# Nanobody design against a Bacteroidaceae 4'-phosphopantetheinyl transferase family protein

Target sequence: MVLLTEDIWSFNLDAAWQEISGQRREYALKYRTELDRRLCVRAYLLLCEGLRKGYGITSVPLFEFGKYGKPMLVGYPDIHFSISHCPEAVICVLDDNPVGVDIELVSSFDEQVARYAMNQEELRQIKSSSRPDVEFACLWTRKEAVLKQSGFGLSDNVKEVLTAHPLPVETFISRNLHYVYSICRADCNL

Starting nanobody (both chains numbered sequentially): QVQLAESGGGLVQAGGSLRLSCAASGRISSFLSIGWFRQAPGKERDFVAGIIGSGGTKYYADSVKGRFTITRDNYKNTLYLQMDSLKPEDTAVYYCKGNLAYTGYTPGYDVWGQGTLVTVSS

Modelled complex:
Amino acid sequence: MVLLTEDIWSFNLDAAWQEISGQRREYALKYRTELDRRLCVRAYLLLCEGLRKGYGITSVPLFEFGKYGKPMLVGYPDIHFSISHCPEAVICVLDDNPVGVDIELVSSFDEQVARYAMNQEELRQIKSSSRPDVEFACLWTRKEAVLKQSGFGLSDNVKEVLTAHPLPVETFISRNLHYVYSICRADCNL
Amino acid sequence: QVQLAESGGGLVQAGGSLRLSCAASGRISSFLSIGWFRQAPGKERDFVAGIIGSGGTKYYADSVKGRFTITRDNYKNTLYLQMDSLKPEDTAVYYCKGNLAYTGYTPGYDVWGQGTLVTVSS
Repeated sequence: MVLLTEDIWSFNLDAAWQEISGQRREYALKYRTELDRRLCVRAYLLLCEGLRKGYGITSVPLFEFGKYGKPMLVGYPDIHFSISHCPEAVICVLDDNPVGVDIELVSSFDEQVARYAMNQEELRQIKSSSRPDVEFACLWTRKEAVLKQSGFGLSDNVKEVLTAHPLPVETFISRNLHYVYSICRADCNL
Repeated sequence: QVQLAESGGGLVQAGGSLRLSCAASGRISSFLSIGWFRQAPGKERDFVAGIIGSGGTKYYADSVKGRFTITRDNYKNTLYLQMDSLKPEDTAVYYCKGNLAYTGYTPGYDVWGQGTLVTVSS
């Protein structure tokens, strides 16, 4: 189940504040900007919506965290989710198997950054694109989605994440080209 | 428009430590990538360390790996560079750089700080 919204400013934050967990309120209060607090709360509300629609769960979700900080549902070990947001959108993916999602704004291309993050083939692919900025963001979100699905932190070999973990990954580009997202699902044969 | 401002440069003896800060005037998470570059006198600007993505993946130039630590605080909108075991060859102007996303209908662009001088004496 994939839930995506661009509604960051229209929802009633004060009403939502009363409905989210105390754990989530404490987390949201660490942010100094209203936008960051809204993104934090909106992502949680998408998870609540997904749990209700997909699993009939109406209780307020609580998190525990894996070794590398991946949030997991307390009391529902067989329900996997991944959350990501950027300034323009929030995405939540729920699945019966481990899942990862990453959403990123398209930023100006930086070849020096790409040389450190990408292997030679990936770098060639980016530099041959008519939009190296979009292609970089696509490849980067794929790497992040794979790592999030696996529940591992980044290794020293960020360049080879996709070749070392050949998991199924889908990548999407927003119509206005402002953001991209990638979704990694478990390989059913592993 | 997001701006970047460096601080924490200065004079330090070889083997010493410094911590650089880069304050963003807006959301530091608005950058897909953000990092540190340096320029020694008469040389090209070189990459030092960077952070990519919302997950905060860190990477380092080989010359500083094991000695420098980059961190990003998304709550305070600040990037840090902890520089340990400093050497005279680390003497440079250090710049914070971010790759800013598109704003409405305009293409994304690079944002650079003004630079902060680090001098490492033997």

Nothing was assayed; all structures and effects on binding are model predictions.

## Round 1: L32R+N99L+Y102F

With L32R+N99L+Y102F, predicted binding was weaker, and the incumbent stayed. In CDR1, Leu32 had packed against target Glu104, Ser107 and Phe136. In CDR3, Asn99 had hydrogen-bonded to target Ser108, and Tyr102 had rested on target His178. The variant could not be placed reliably, though burying a charge near Phe136 may have been costly.

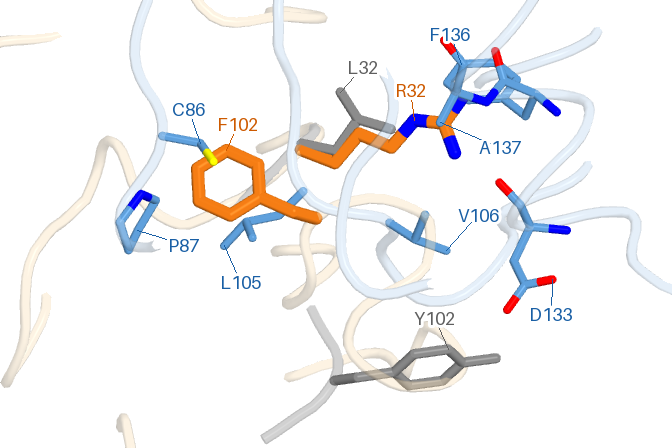
L32R and Y102F near target Val106 and Phe136, with old side chains gray, new ones orange and target residues blue. In every panel, a dashed line is a polar contact in that particular model; the text goes by what most predictions agree on, which may be fewer bonds.

## Round 2: R27K+L32F

The predicted effect of R27K+L32F was negative, and both mutations were dropped. CDR1's Arg27 had formed a salt bridge with target Asp36. Lysine kept the charge, while phenylalanine perhaps crowded Leu32's niche, but no dependable pose emerged.

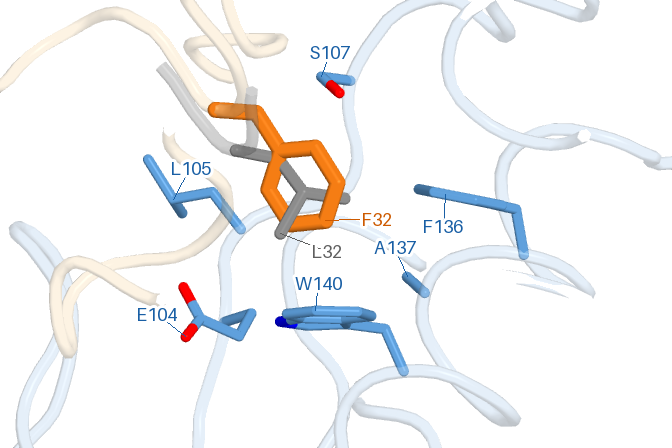
L32F beside target Glu104, Phe136 and Trp140.

## Round 3: G53Y+S54Y+T57P

The CDR2 set G53Y+S54Y+T57P was expected to reduce affinity and was discarded. Ser54 had hydrogen-bonded to target Asp102 and Glu104, and Thr57 had lain against target Trp140, Leu154 and Val158. The new pose was uncertain; two large rings and a proline may have distorted the loop.

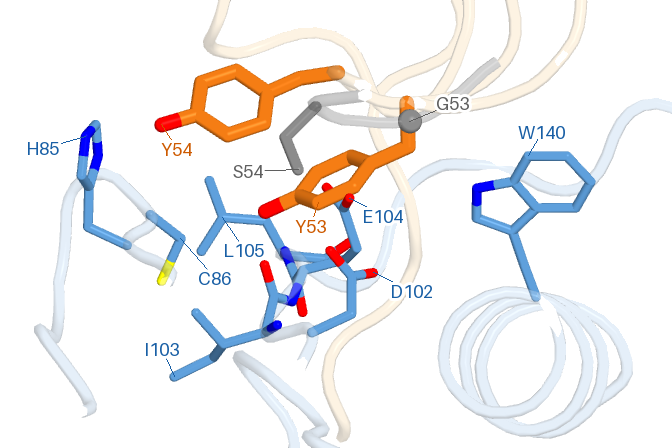
G53Y and S54Y near target Asp102, Glu104 and Trp140.

## Round 4: R27L+G55D+L100Y

The modelled interface deteriorated with R27L+G55D+L100Y, leaving the incumbent in place. Leucine could not form Arg27's salt bridge, and aspartate at CDR2 position 55 risked repelling target Glu144. CDR3's Leu100 had bonded to target Ser108 through the backbone. Without a credible pose, the cause remained open.

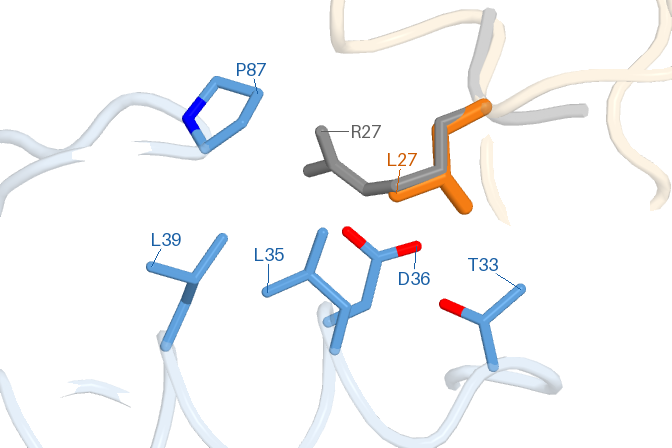
R27L near target Leu35 and Asp36.

## Round 5: I52V+N99H

I52V+N99H gave weaker predicted binding and was not kept. CDR2's Ile52 had packed against target Val113, Phe136 and Trp140. Valine may have underfilled that hydrophobic patch, or histidine may have disturbed Asn99's hydrogen bond; the model settled on no clear arrangement.

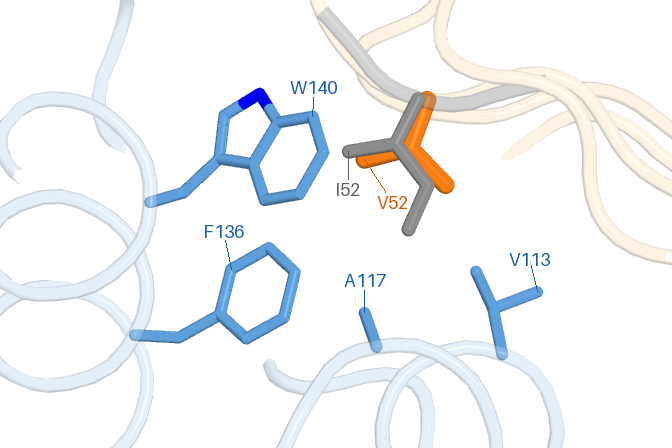
I52V facing target Val113, Phe136 and Trp140.

## Round 6: G108M

G108M left predicted binding about the same and was not adopted. Like the glycine, this CDR3 methionine only grazed target Ser108. Elsewhere, Thr57 lost contact with target Leu154, and Asn99 lost its hydrogen bond to target Ser108.

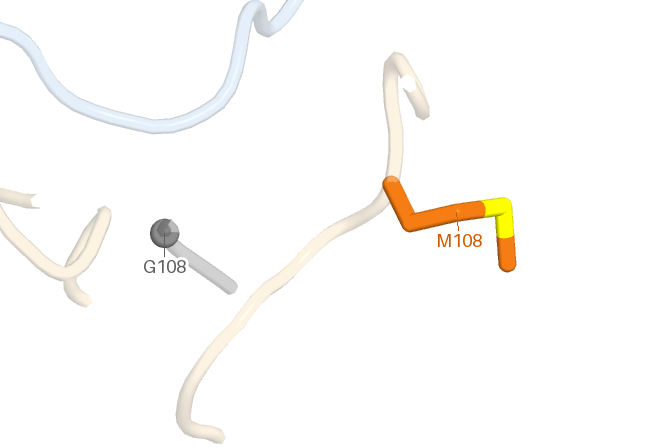
G108M, with no target residue close enough to draw.

## Round 7: S29N+G53F+Y59R

For S29N+G53F+Y59R the predicted effect was negative, so the incumbent stood. Ser29 in CDR1 and Gly53 in CDR2 had made little contact, whereas CDR2's Tyr59 had covered target Val113 and Tyr116. Losing that ring or crowding position 53 might explain the poorly defined pose.

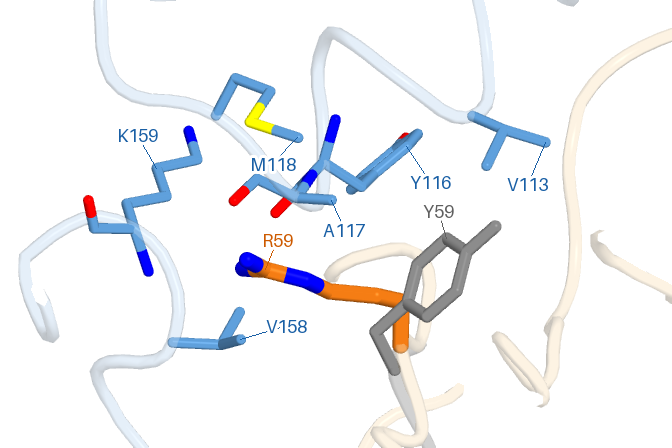
Y59R near target Val113 and Tyr116.

## Round 8: G55I

G55I was expected to enhance affinity and became the incumbent. Glycine had only brushed target Glu144; isoleucine packed against it and Lys148, probably using the nonpolar stems of these charged side chains. Ser54 gained a hydrogen bond to target Glu144 and Asn99 one to target Asp110, although Thr57 left target Leu154.

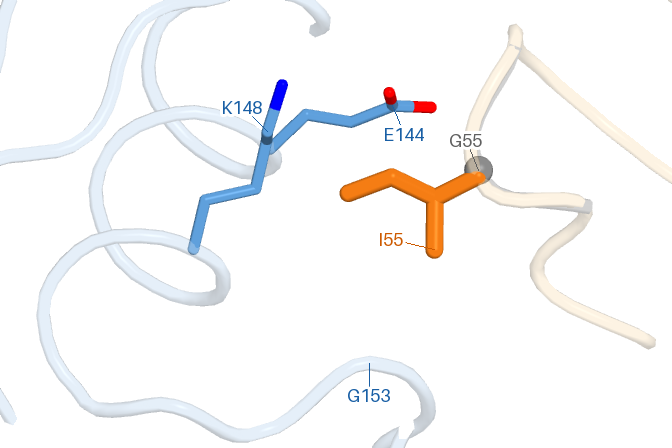
G55I beside target Glu144 and Lys148.

## Round 9: L32M+L100M+G108Q

The modelled interface improved with L32M+L100M+G108Q, and all three were carried forward. Met32 kept leucine's contacts and also reached target Trp140, perhaps because its flexible chain fitted deeper. Gln108 packed against target Ser107 and Ser108 and hydrogen-bonded to target Asp133, while Met100 lacked leucine's backbone bond. The individual contributions could not be separated.

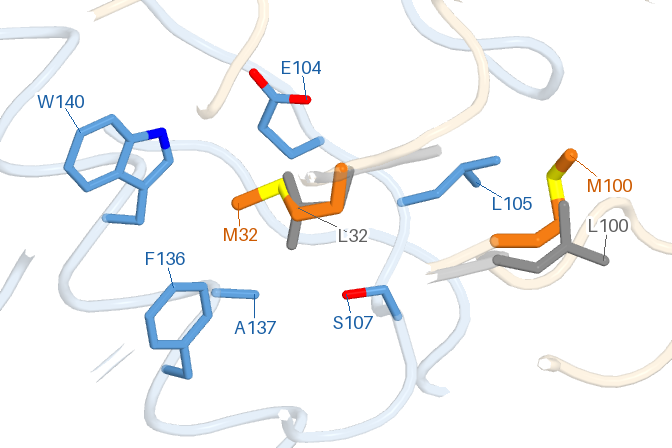
L32M and L100M near target Ser107, Phe136 and Trp140.

## Round 10: S30D+S54T+N99D

Predicted binding was far weaker with S30D+S54T+N99D, which was rejected. CDR1's Ser30 had been peripheral, but Ser54 had bonded to target Asp102, Glu104 and Glu144, and Asn99 to target Asp110. No reliable pose was found. Threonine's methyl may have crowded the acidic cluster, and Asp99 may have repelled its former partner.

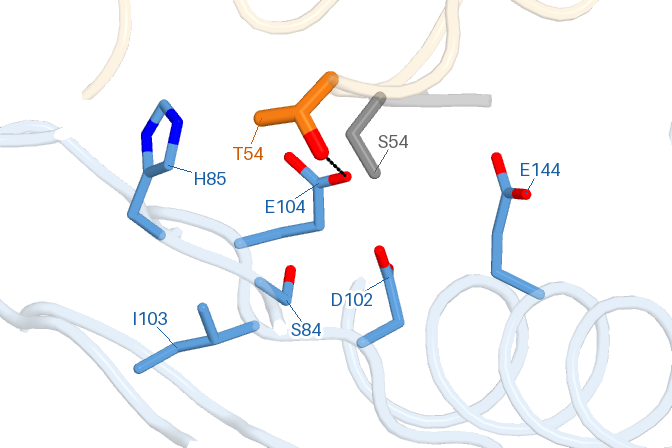
S54T among target Asp102, Glu104 and Glu144.

## Round 11: R27Y+M32N

R27Y+M32N had a strongly negative predicted effect, and the incumbent was retained. The pair removed Arg27's charge and put a short polar side chain where Met32 had met target Phe136 and Trp140. That seemed a poor match for aromatic surroundings, though the variant's placement was unresolved.

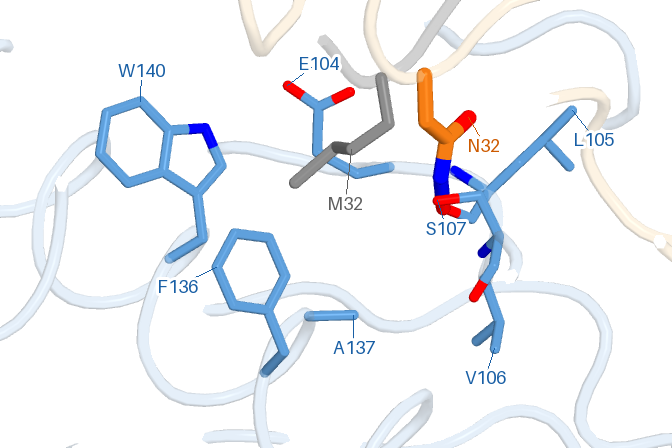
M32N near target Phe136 and Trp140.

## Round 12: K97D+T103L+Y109V

The CDR3 set K97D+T103L+Y109V was expected to reduce affinity sharply and was abandoned. Thr103 and Tyr109 had made only glancing contacts, while Lys97 had formed a salt bridge with target Asp110. Charge reversal was the likeliest cause, but there was no trustworthy pose to check.

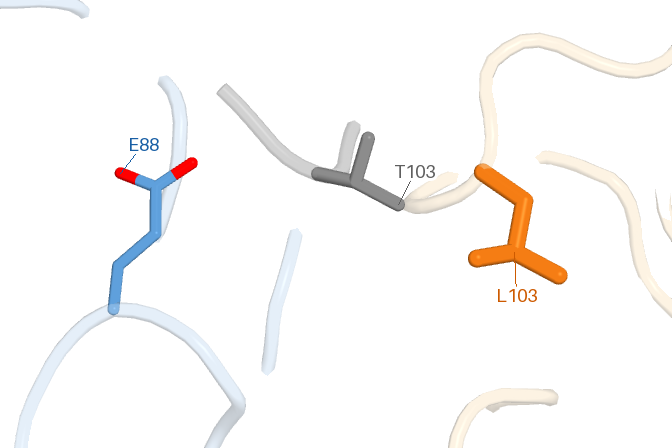
T103L near target Glu88.

## Round 13: T57L+Y105G

T57L+Y105G made predicted binding stronger, giving a new incumbent. Leu57 met target Trp140 and Val158 as threonine had, probably suiting their hydrophobic surfaces better. CDR3's Tyr105 had lacked a steady partner, and glycine just skimmed target His178. Ile55 traded target Lys148 for Trp140, and Tyr59 regained target Val113.

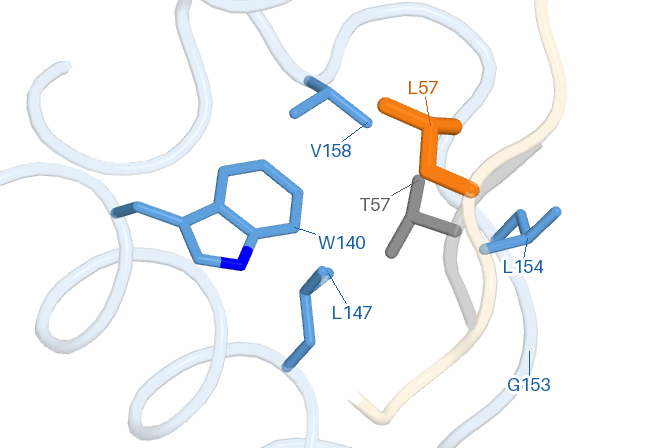
T57L beside target Trp140 and Val158.

## Round 14: I28R+S33T+T103F

With I28R+S33T+T103F the modelled interface improved greatly, and this variant took over as incumbent. Phe103 packed against target Leu35 and Pro87, a nonpolar surface that threonine had not engaged. In CDR1, Thr33 kept serine's contact with target Val113, and Arg28 lightly touched target Leu105. Ile52 and Leu57 gained target Tyr116, and Ile55 gained target Leu147, while Arg27 lost its packing and salt bridge. Phe103 plausibly contributed, but was never tried alone.

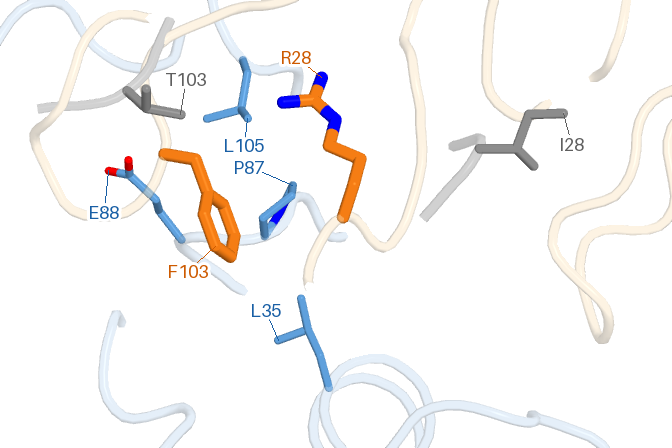
T103F and I28R near target Leu35, Pro87 and Leu105.

## Round 15: S29N+S30R+I55T

The predicted effect of S29N+S30R+I55T was strongly negative, so none was kept. Both serines had sat loosely near target Pro87, whereas Ile55 had packed against target Glu144, Leu147, Lys148 and Phe152. Threonine probably covered less of this surface, although the pose was too uncertain to tell.

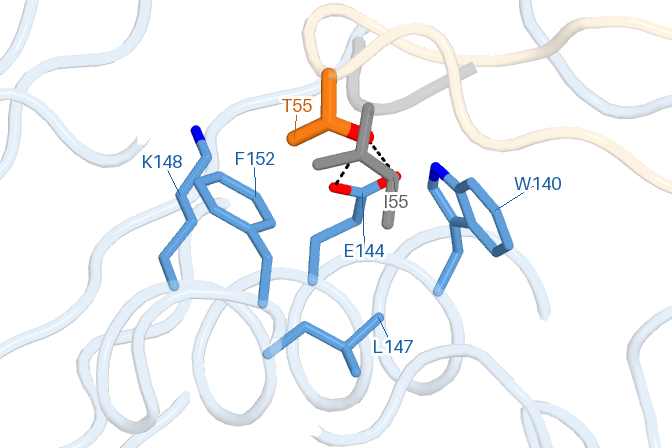
I55T near target Glu144, Leu147 and Phe152.

## Round 16: I55T+K58R+Y59F

I55T+K58R+Y59F, all in CDR2, weakened predicted binding, and the incumbent held. Thr55 hydrogen-bonded to target Glu144 but gave up Leu147, Lys148 and Phe152. Arg58 lost lysine's faint contact with target Tyr116. Phe59 stayed on Tyr116 and exchanged target Gln112 and Val113 for Ala117, Trp140 and Val158. The reduced packing at position 55 may have outweighed those gains.

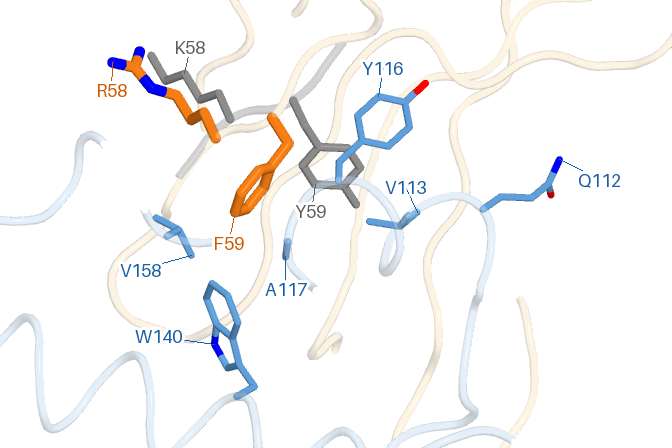
Y59F and K58R near target Val113, Tyr116 and Trp140.

## Final design

The best design came from round 14. It carried I28R+L32M+S33T+G55I+T57L+L100M+T103F+Y105G+G108Q and had a confidently modelled interface, with far stronger predicted binding than the start.

Final sequence: QVQLAESGGGLVQAGGSLRLSCAASGRRSSFMTIGWFRQAPGKERDFVAGIIGSIGLKYYADSVKGRFTITRDNYKNTLYLQMDSLKPEDTAVYYCKGNMAYFGGTPQYDVWGQGTLVTVSS

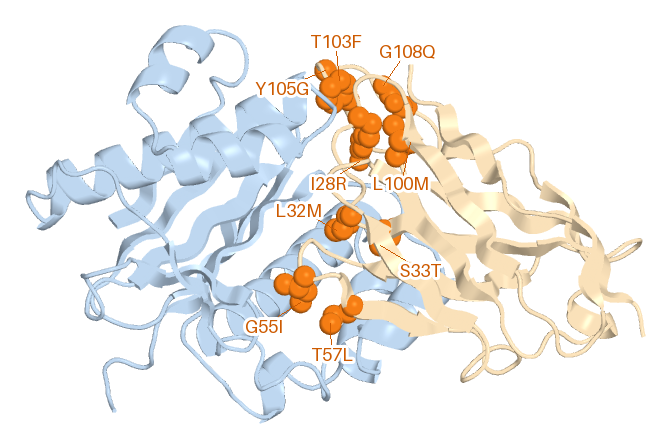
The final complex, with the target pale blue, the nanobody pale orange and mutated side chains as orange spheres.

## What the predictions favor

The predictions favored hydrophobic coverage of target Val113, Tyr116, Phe136 and Trp140 by nanobody Met32, Ile52, Leu57 and Tyr59. Isoleucine at position 55, against target Glu144, Leu147, Lys148 and Phe152, was the only gain traced to a single mutation. An aromatic ring at position 103 appeared to suit target Leu35 and Pro87.

The favored polar anchors were a small hydroxyl at position 54 for target Glu144 and Lys148, a positive charge at 97 for target Asp110, and a neutral amide at 99 for target Ser108 and Asp110. Framework Tyr75, Lys76 and Asn77 added contacts along target residues 27 to 36. Nanobody Arg27's salt bridge appeared dispensable.

The predictions argued against acidic residues at nanobody positions 55, 97 and 99, aromatic bulk at 53 and 54, threonine at 55, and arginine, asparagine or phenylalanine at 32. All of these were tried alongside other mutations, so each warning remained tentative.